The most distinctive residue of this site is a methionine in a short loop between helical segments of the target, a lysozyme from Alteromonadaceae. Around it lie mostly apolar side chains, a few backbone groups open to hydrogen bonding, and some acidic residues. The binder is an 81-residue minibinder. Both the structures and the changes in binding described here are computed by a model that judges predicted interfaces; nothing has been measured.

Target sequence: MKYTKLFQQIEHHEGRRYEPYKCSRGYWTIGVGRNLDTTGLSKQESIEIFGEIVPKSEYVSRLKAKPLNDNQIDMLLREDVSTAEDGCYSLVMMGVLNDARKAVLINMAFQMGINGLSKFTNTLVYISLEQYEQASEEMLDSKWHREDSPTRALEMSEQMKTGEWQ

Starting binder sequence: MTREELEREFYREAIKIFEKAAKSYVKSGDDEPEGQIRLGAAFKEAEKAVGEYVKNGGDPRQVDVFIRQFQLLIELLRKKR

Folding the sequences together gives this model.
């Protein structure tokens, strides 16, 4: 897996923020798309960021007072990509995919979660058949493309269709 | 042959077996006995191929993914009838 390209694509779509901000759905977020309200910080992440384990209610105020550095953002990103990739192996016929196409599924799981990705049933079937043009078309027949993230969906559908990094 | 290439080959073999049997089953109708027998035999053959993928270091969760994709393929083919 070309993780450098994968991280770059995810950061391109999610942005890189050193201070807490509210995402489009109203959740407190930081770094490259880390949701502080749902995912929060693990015990190890809290220690690496604050030097101690702190309650979730303190995250925003502490991070406004002392923003993340690049190493801390990269740590969170690596963990979130690992979680998304692991989830893909429980849902997608990953064995038929090259790295660019694997990255599409990981990007989707990163954004919408494994449950959200699981709703793309026709896309996943066409992937298993190596019918990537049809998979790409099914990705665009979605609220994800029509409303949530039109540009991201279009770029990822082209990467699925061609098998080449966009 | 690399491990990755071998893994893809096992997956592709399993999918070819499933797709061929699923198309035949849907074309001949859901209640045809010979179609159901062939589908069962194709499932066992494809499951063996996926088993070799896992034996060669593939992620074992992919067996369950494979089974679910087979079920969804039947549904997709019925919609296209």
């Amino acid at each position: 897996m070309k993780y450098t390209k994968l991280f770059q694509q995810i950061e391109h779509h999610e942005g890189r923020r050193y201070e807490p901000y509210k995402c489009s759905r109203g959740y407190w977020t930081i770094g490259v798309g880390r949701n502080l309200d749902t995912t929060g910080l693990s015990k190890q992440e809290s220690i690496e960021i604050f030097g101690e384990i702190v309650p979730k209610s303190e995250y925003v105020s502490r991070l406004k007072a002392k923003p993340l550095n690049d190493n801390q953002i990269d740590m969170l990103l690596r963990e979130d990509v690992s979680t998304a990739e692991d989830g893909c192996y429980s849902l997608v016929m990953m064995g038929v995919l090259n790295d660019a196409r694997k990255a599409v599924l990981i990007n989707m799981a990163f954004q919408m979660g494994i449950n959200g990705l699981s709703k793309f049933t026709n896309t996943l079937v066409y992937i298993s058949l190596e019918q990537y043009e049809q998979a790409s078309e099914e990705m665009l027949d979605s609220k994800w493309h029509r409303e949530d993230s039109p540009t991201r969906a279009l770029e990822m559908s082209e990467q699925m269709k061609t098998g080449e990094w966009q | 042959m690399t491990r990755e290439e071998l893994e893809r080959e096992f997956y592709r073999e399993a999918i070819k077996i499933f797709e061929k049997a699923a198309k035949s089953y849907v074309k001949s109708g859901d209640d045809e006995p010979e179609g159901q027998i062939r589908l069962g035999a194709a499932f066992k053959e494809a499951e063996k191929a996926v088993g070799e993928y896992v034996k060669n270091g593939g992620d074992p969760r992919q067996v369950d993914v494979f089974i679910r994709q087979f079920q969804l393929l039947i549904e997709l083919l019925r919609k296209k009838r």

The methionine is M93 of the target. In the starting design, binder residues Y11 and I15 on helix 1 and V65, F66 and Q69 on helix 3 all rest against it. Helix 3 also reaches target residues S90 and L91 on one side and T121, V125 and Y126 on the other, while R12 on helix 1 forms a salt bridge with target E130. Helix 2 makes no listed contact. Each trial below is compared with the running best, which at first is this starting design.

## Trial 1: R12N and D59L

The substitutions are R to N at position 12, on helix 1, and D to L at position 59, in a loop. Together they bring a predicted loss, and the running best is unchanged. R12 had paired with target E130, and D59 had lain against target Y89; neither replacement keeps a steady contact. Asparagine carries no charge, so it cannot replace the salt bridge, which probably contributes to the loss. The share due to D59L is unknown.

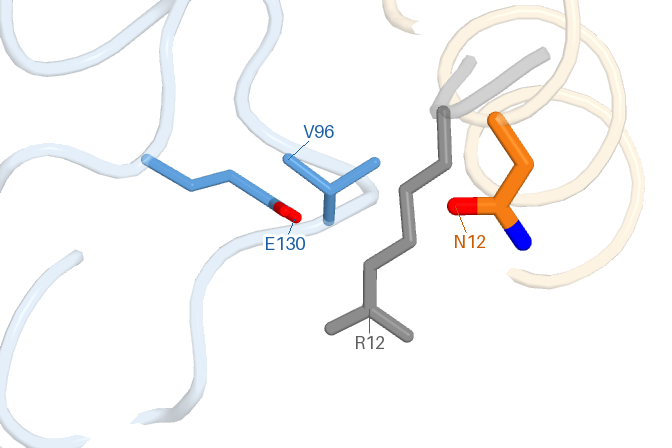
R12N, with the old side chain in gray, the new one in orange and target residues V96 and E130 in blue. Only one of the repeated predictions is pictured each time, with dashes for its possible hydrogen bonds; the text follows the consensus of the predictions, so the two can differ.

## Trial 2: R12K, Q69Y and L73V

This trial combines R to K at position 12 with two helix 3 substitutions, Q to Y at position 69 and L to V at position 73. The modelled interaction gets much weaker, and the running best stays. Q69 had touched M93 and L124 and hydrogen-bonded to the backbone of V125; L73 had covered V125 and L129. The model finds no reliable placement for the new version, so its contacts cannot be compared. Tyrosine is much bulkier than glutamine and may not fit at 69, but the three changes cannot be separated.

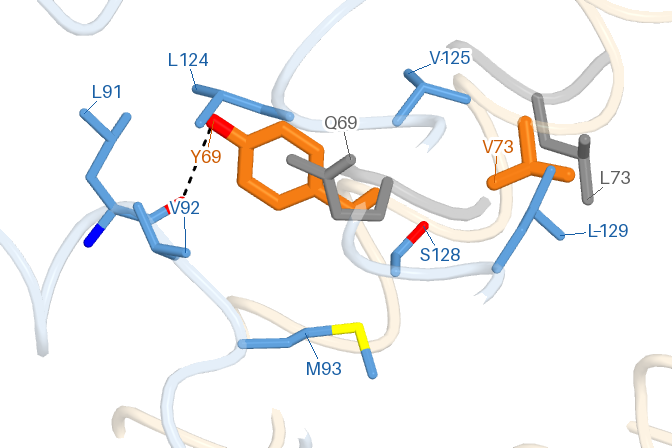
Q69Y and L73V, shown with target residues L91, V92, M93, L124, V125, S128 and L129.

## Trial 3: R68M and L72Y

Two helix 3 residues change: R to M at position 68 and L to Y at position 72. The modelled interface is essentially unchanged, and the substitutions are not carried forward. R68 had hydrogen-bonded to the backbone of S90 and L91; M68 instead lies against L91. Y72 keeps the contacts of L72 with T121 and V125. Apolar contact at 68 may roughly make up for the lost hydrogen bonds.

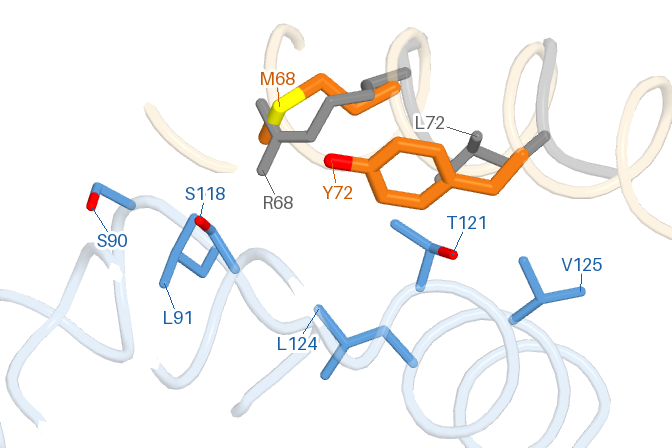
R68M and L72Y, shown with target residues S90, L91, S118, T121, L124 and V125.

## Trial 4: F66L, L73M and L76Y

Three more helix 3 substitutions come together: F to L at position 66, L to M at position 73 and L to Y at position 76. The predicted binding barely moves, so the running best stands. L66 still meets M93, while M73 keeps L129 but loses V125. Y76 holds V125 and Y126, adds N122 and hydrogen-bonds to Y126. Elsewhere, Y11 loses G95 and I15 loses M93. Gains near 76 may be offset by these losses.

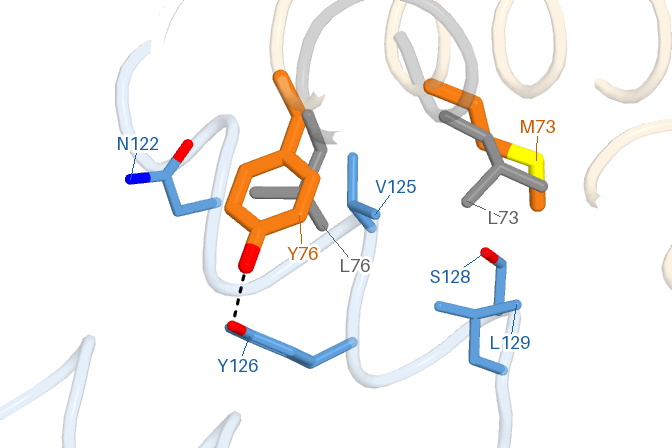
L73M and L76Y, shown with target residues N122, V125, Y126, S128 and L129.

## Trial 5: I15H and D59F

Position 15 on helix 1 goes from I to H, and position 59 in the loop from D to F. The pair is expected to be a far weaker binder, and the running best is kept. I15 had sat against M93, S128 and L129, a largely apolar patch, and D59 against Y89. No trustworthy pose emerges for the pair. Histidine is more polar than isoleucine, which may suit that patch poorly, though D59F could also be responsible.

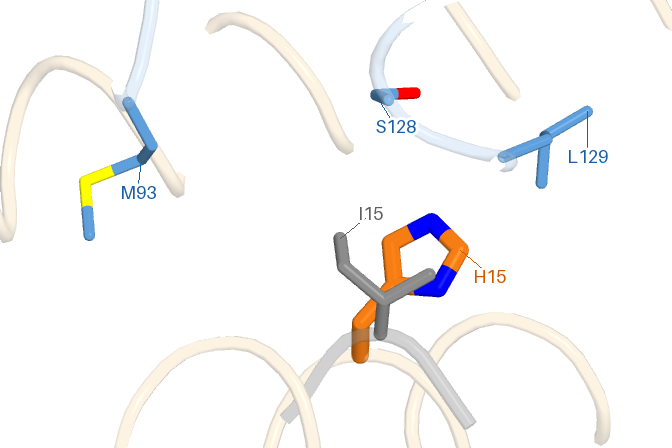
I15H, shown with target residues M93, S128 and L129.

## Trial 6: R68L

A single substitution, R to L at position 68 on helix 3, is tested alone. It leaves the modelled interaction about as strong as before, and the running best does not change. The hydrogen bonds from R68 to the backbone of S90 and L91 disappear, L68 makes only slight contact with L91, and R61 loses its contact with S90. Those hydrogen bonds therefore seem to add little overall, perhaps because arginine gives up favorable contact with water to make them.

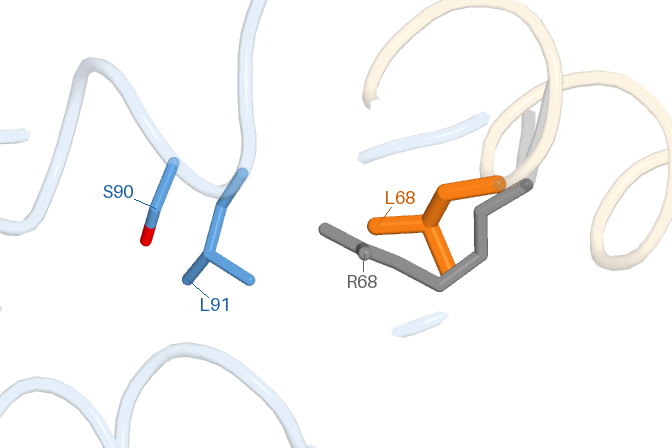
R68L, shown with target residues S90 and L91.

## Trial 7: I15Q, Q69V and K80V

The substitutions are I to Q at position 15, Q to V at position 69 and K to V at position 80, near the end of helix 3. A large predicted loss follows, and none is carried forward. I15 had covered M93, S128 and L129; Q69 had combined contact with M93 and L124 with a hydrogen bond to the backbone of V125; K80 had only grazed Y126. The model cannot place this variant dependably. Polarity is added at an apolar spot and removed at a hydrogen-bonding one, a plausible but unseparated cause.

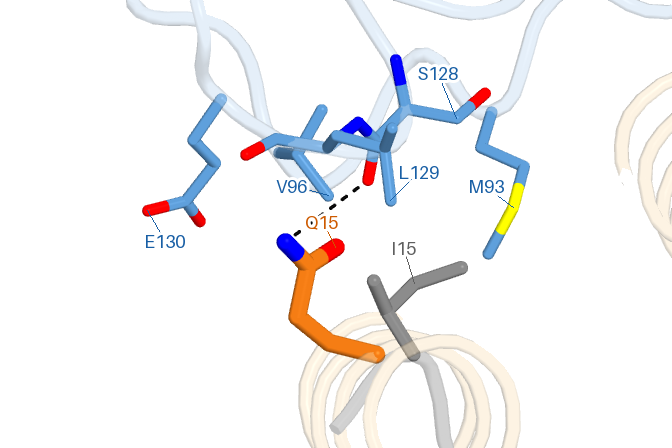
I15Q, shown with target residues M93, V96, S128, L129 and E130.

## Trial 8: V65Q

Here V becomes Q at position 65, in the part of helix 3 facing the methionine loop. This one substitution makes the modelled interface deteriorate sharply, and the running best remains. V65 had nestled against S90, L91, V92 and M93. With glutamine the predicted pose is no longer dependable. Since nothing else changes, the loss belongs to this position: glutamine is both larger and more polar than valine, and either property may be poorly tolerated here.

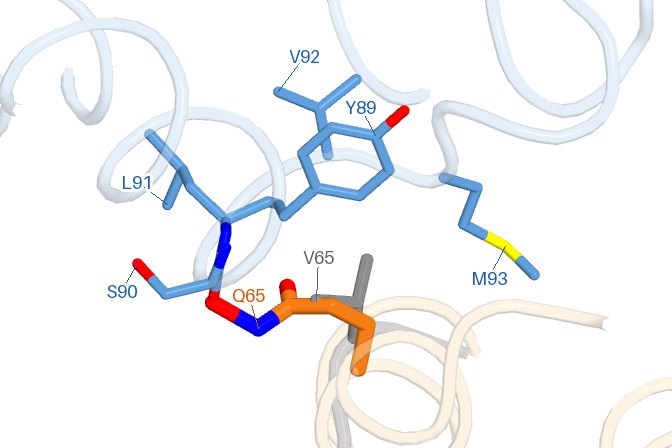
V65Q, shown with target residues Y89, S90, L91, V92 and M93.

## Trial 9: L76F

Position 76, toward the end of helix 3, changes from L to F. The result is a predicted gain, and L76F enters the running best. L76 had touched V125 and Y126; F76 touches both and also reaches N122. Nearby, Q69 now hydrogen-bonds to S128 and to the backbone of L124 rather than that of V125. The larger, flat aromatic ring probably covers more of this patch than leucine did.

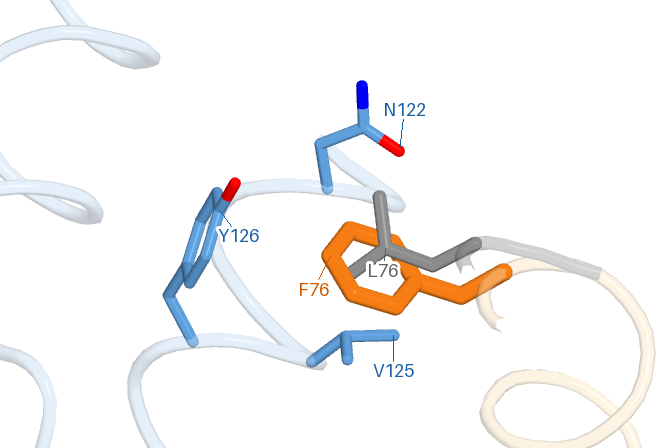
L76F, shown with target residues N122, V125 and Y126.

## Trial 10: V65M and F76K

On helix 3, V becomes M at position 65 and F becomes K at position 76. The double variant is expected to be a much weaker binder, and the running best is retained. V65 had rested on S90, L91, V92 and M93, and F76 on N122, V125 and Y126. Neither replacement can be placed with confidence. Lysine swaps an aromatic ring for a charged chain, while methionine stays apolar but is larger than valine; either could contribute.

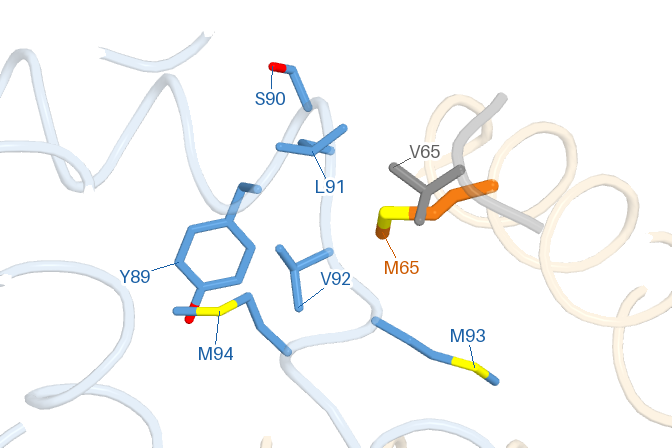
V65M, shown with target residues Y89, S90, L91, V92, M93 and M94.

## Trial 11: R8E and Q69N

R becomes E at position 8 on helix 1, and Q becomes N at position 69 on helix 3. The modelled interaction gets stronger, and both substitutions join the running best. E8 loses the contact R8 had with V96. N69 is shorter, gives up contact with M93 and S128, and hydrogen-bonds to the backbone of L91. Meanwhile A14 meets M93, and I15 meets V96 and E130. The smaller side chain at 69 may let helix 1 settle differently, but the two effects are not separated.

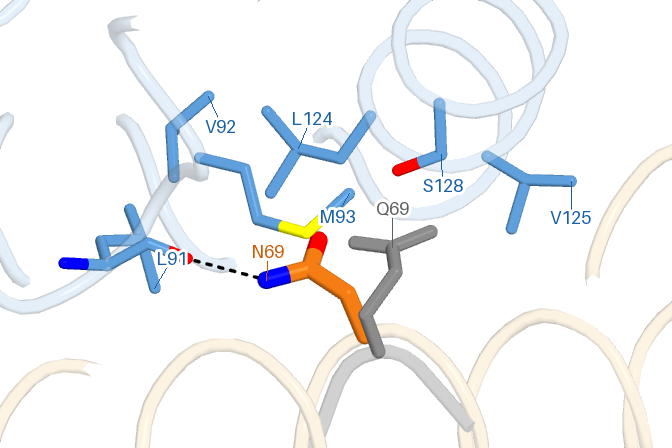
Q69N, shown with target residues L91, V92, M93, L124, V125 and S128.

## Trial 12: A22V, V54L and R68I

The substitutions are A to V at position 22 on helix 1, V to L at position 54 on helix 2 and R to I at position 68 on helix 3. The set brings a predicted gain, and all three are carried forward. V22 lies firmly against L129, which A22 had only grazed. Position 54 touches the target neither before nor after. I68 loses the hydrogen bond to the backbone of S90 and makes slight contact with S90 and L91. Added apolar contact at 22 is a likely contributor, not a proven one.

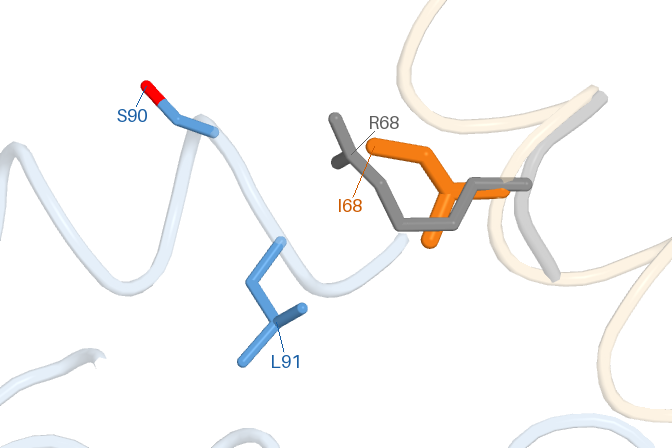
R68I, shown with target residues S90 and L91.

## Trial 13: V65D and N69I

Two helix 3 positions change, V to D at 65 and N to I at 69. The modelled interface deteriorates badly, and the running best holds. V65 had been in contact with S90, V92 and M93, and N69 had hydrogen-bonded to the backbone of L91. The variant gets no reliable pose. The pair puts a negative charge in an apolar contact and takes away a hydrogen-bonding side chain; both probably hurt, in unknown proportion.

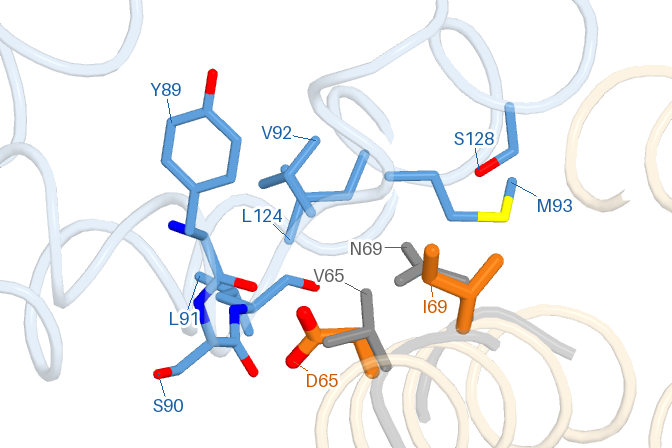
V65D and N69I, laid onto the earlier design's pose, with target residues Y89, S90, L91, V92, M93, L124 and S128.

## Trial 14: R12A, F18K and F76L

Helix 1 takes R to A at position 12 and F to K at position 18, and helix 3 takes F to L at position 76. The combination is predicted to bind far more weakly, and the running best is unaltered. R12 had made slight contact with V96, F18 had lain on M93 and S128, and F76 on N122, V125 and Y126. The model offers no firm pose. Replacing F18 with a charged lysine beside M93 is a plausible cause, but the trial does not isolate it.

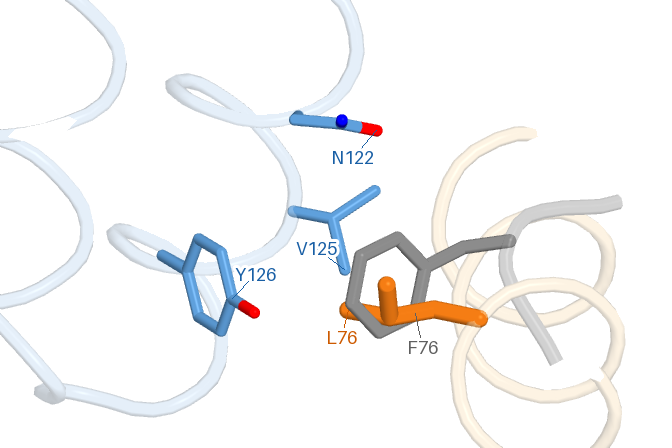
F76L, shown with target residues N122, V125 and Y126.

## Trial 15: F18L, F66L and F76I

Three phenylalanines change: F to L at positions 18 and 66, and F to I at position 76. Together they cause a large predicted loss, so the running best persists. This time the pose can be read. L18 has no steady contact with the target, and I76 keeps V125 but drops N122 and Y126. L66 does rest on M93, and R61 regains a salt bridge with D86, yet A14 and I15 lose their contacts. Losing aromatic surface at 18 and 76 probably outweighs the gains.

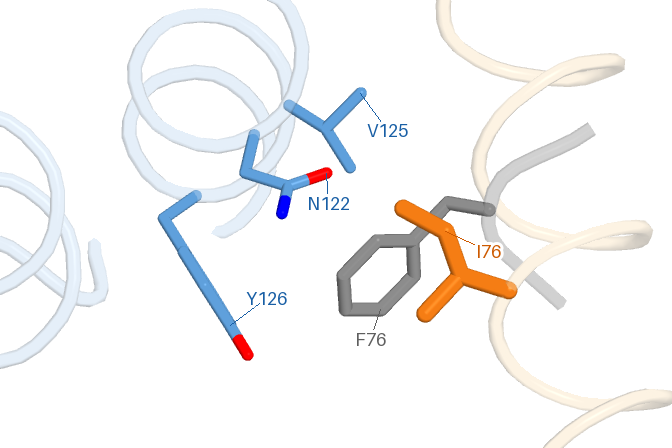
F76I, shown with target residues N122, V125 and Y126.

## Trial 16: E8D, Y11R and F76Y

The substitutions are E to D at position 8 and Y to R at position 11, both on helix 1, and F to Y at position 76 on helix 3. The trio is expected to be a weaker binder, and it is not adopted. D8 loses the slight contact E8 had with G95 and V96. R11 stays on M93 but exchanges V96 for G95. Y76 keeps N122 and V125 and hydrogen-bonds to Y126. Most contacts survive, so they do not clearly explain the loss.

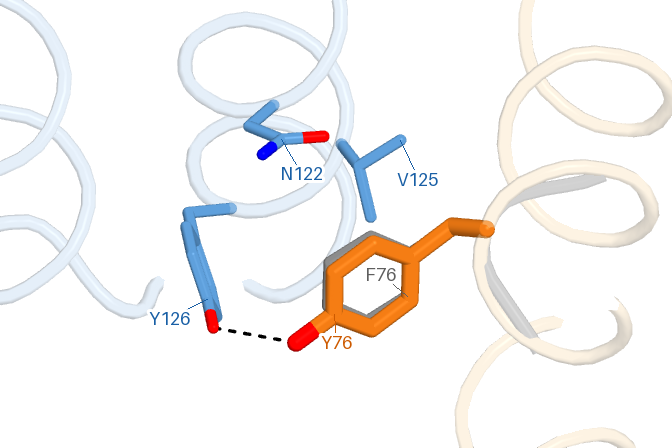
F76Y, shown with target residues N122, V125 and Y126.

## Trial 17: F18Y and L72F

F becomes Y at position 18 on helix 1, and L becomes F at position 72 on helix 3. The predicted strength is practically level, and the running best is kept. Y18 retains the contacts of F18 with M93 and S128. F72 keeps T121 and L124 and adds L91, while A14 loses M93 and L73 loses L129. An aromatic ring remains at 18, which may be why little changes there.

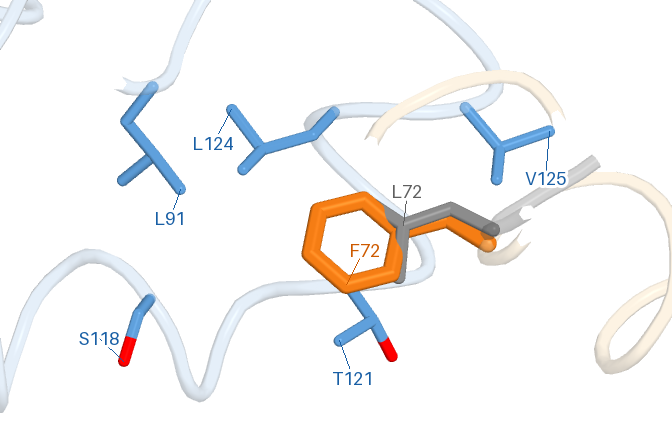
L72F, shown with target residues L91, S118, T121, L124 and V125.

## Trial 18: Y11F and E19Q

Both substitutions are on helix 1, Y to F at position 11 and E to Q at position 19. The modelled interface improves, and both enter the running best. F11 keeps M93 but loses V96. E19 had sat near E130, a like charge; Q19 is neutral, lies against L129 and hydrogen-bonds to its backbone. Relief of that repulsion is a likely reason, although Y11F may also contribute.

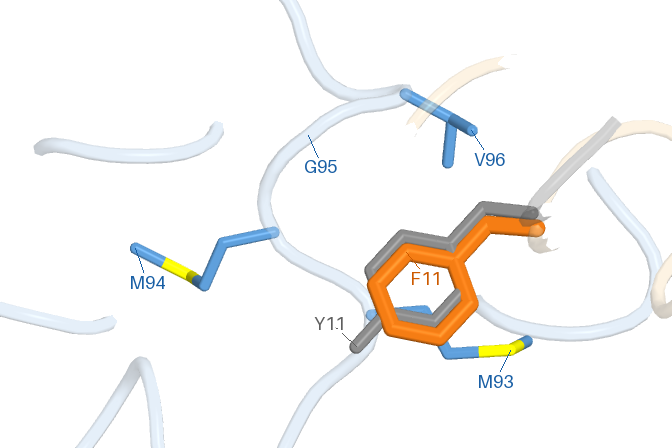
Y11F, shown with target residues M93, M94, G95 and V96.

## The best design

The overall best is the design from trial 18, with a large predicted gain over the start. It carries R8E, Y11F, E19Q, A22V, V54L, R68I, Q69N and L76F.

Final binder sequence: MTREELEEEFFREAIKIFQKAVKSYVKSGDDEPEGQIRLGAAFKEAEKAVGEYLKNGGDPRQVDVFIINFQLLIEFLRKKR

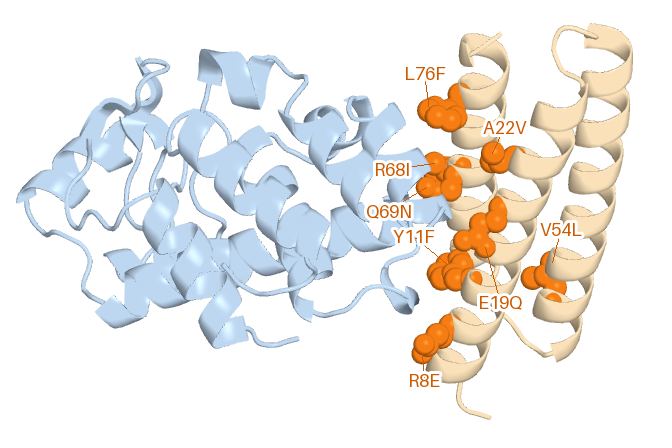
The whole final complex, with the target in pale blue, the binder in pale orange and the side chains that differ from the start as orange spheres.

## What this target wants from a binder

The predictions favor two binder helices closing around target M93. Position 65 wants a small apolar side chain: valine works, and glutamine alone is very costly. Methionine and aspartate also fail there, though alongside other changes.

Position 76 favors phenylalanine against N122, V125 and Y126, the clearest single gain. Tyrosine keeps much of that contact without showing an advantage. Position 18 seems to want an aromatic ring near M93 and S128; lysine and leucine appear only in losing combinations.

Position 69 seems to suit a compact polar residue, with asparagine reaching the backbone of L91. Tyrosine, valine and isoleucine all coincide with large losses. Position 15 probably needs an apolar side chain, since histidine and glutamine both accompany large losses.

Near L129 and E130, the predictions favor valine at 22 and neutral glutamine at 19, and advise against an acid close to E130. Arginine at 12 is the safer choice, as every replacement tried coincides with a loss. Position 68 is tolerant: its arginine can become leucine at no clear cost. Position 72 accepts leucine or an aromatic residue with little change. Where substitutions came together, these preferences remain provisional.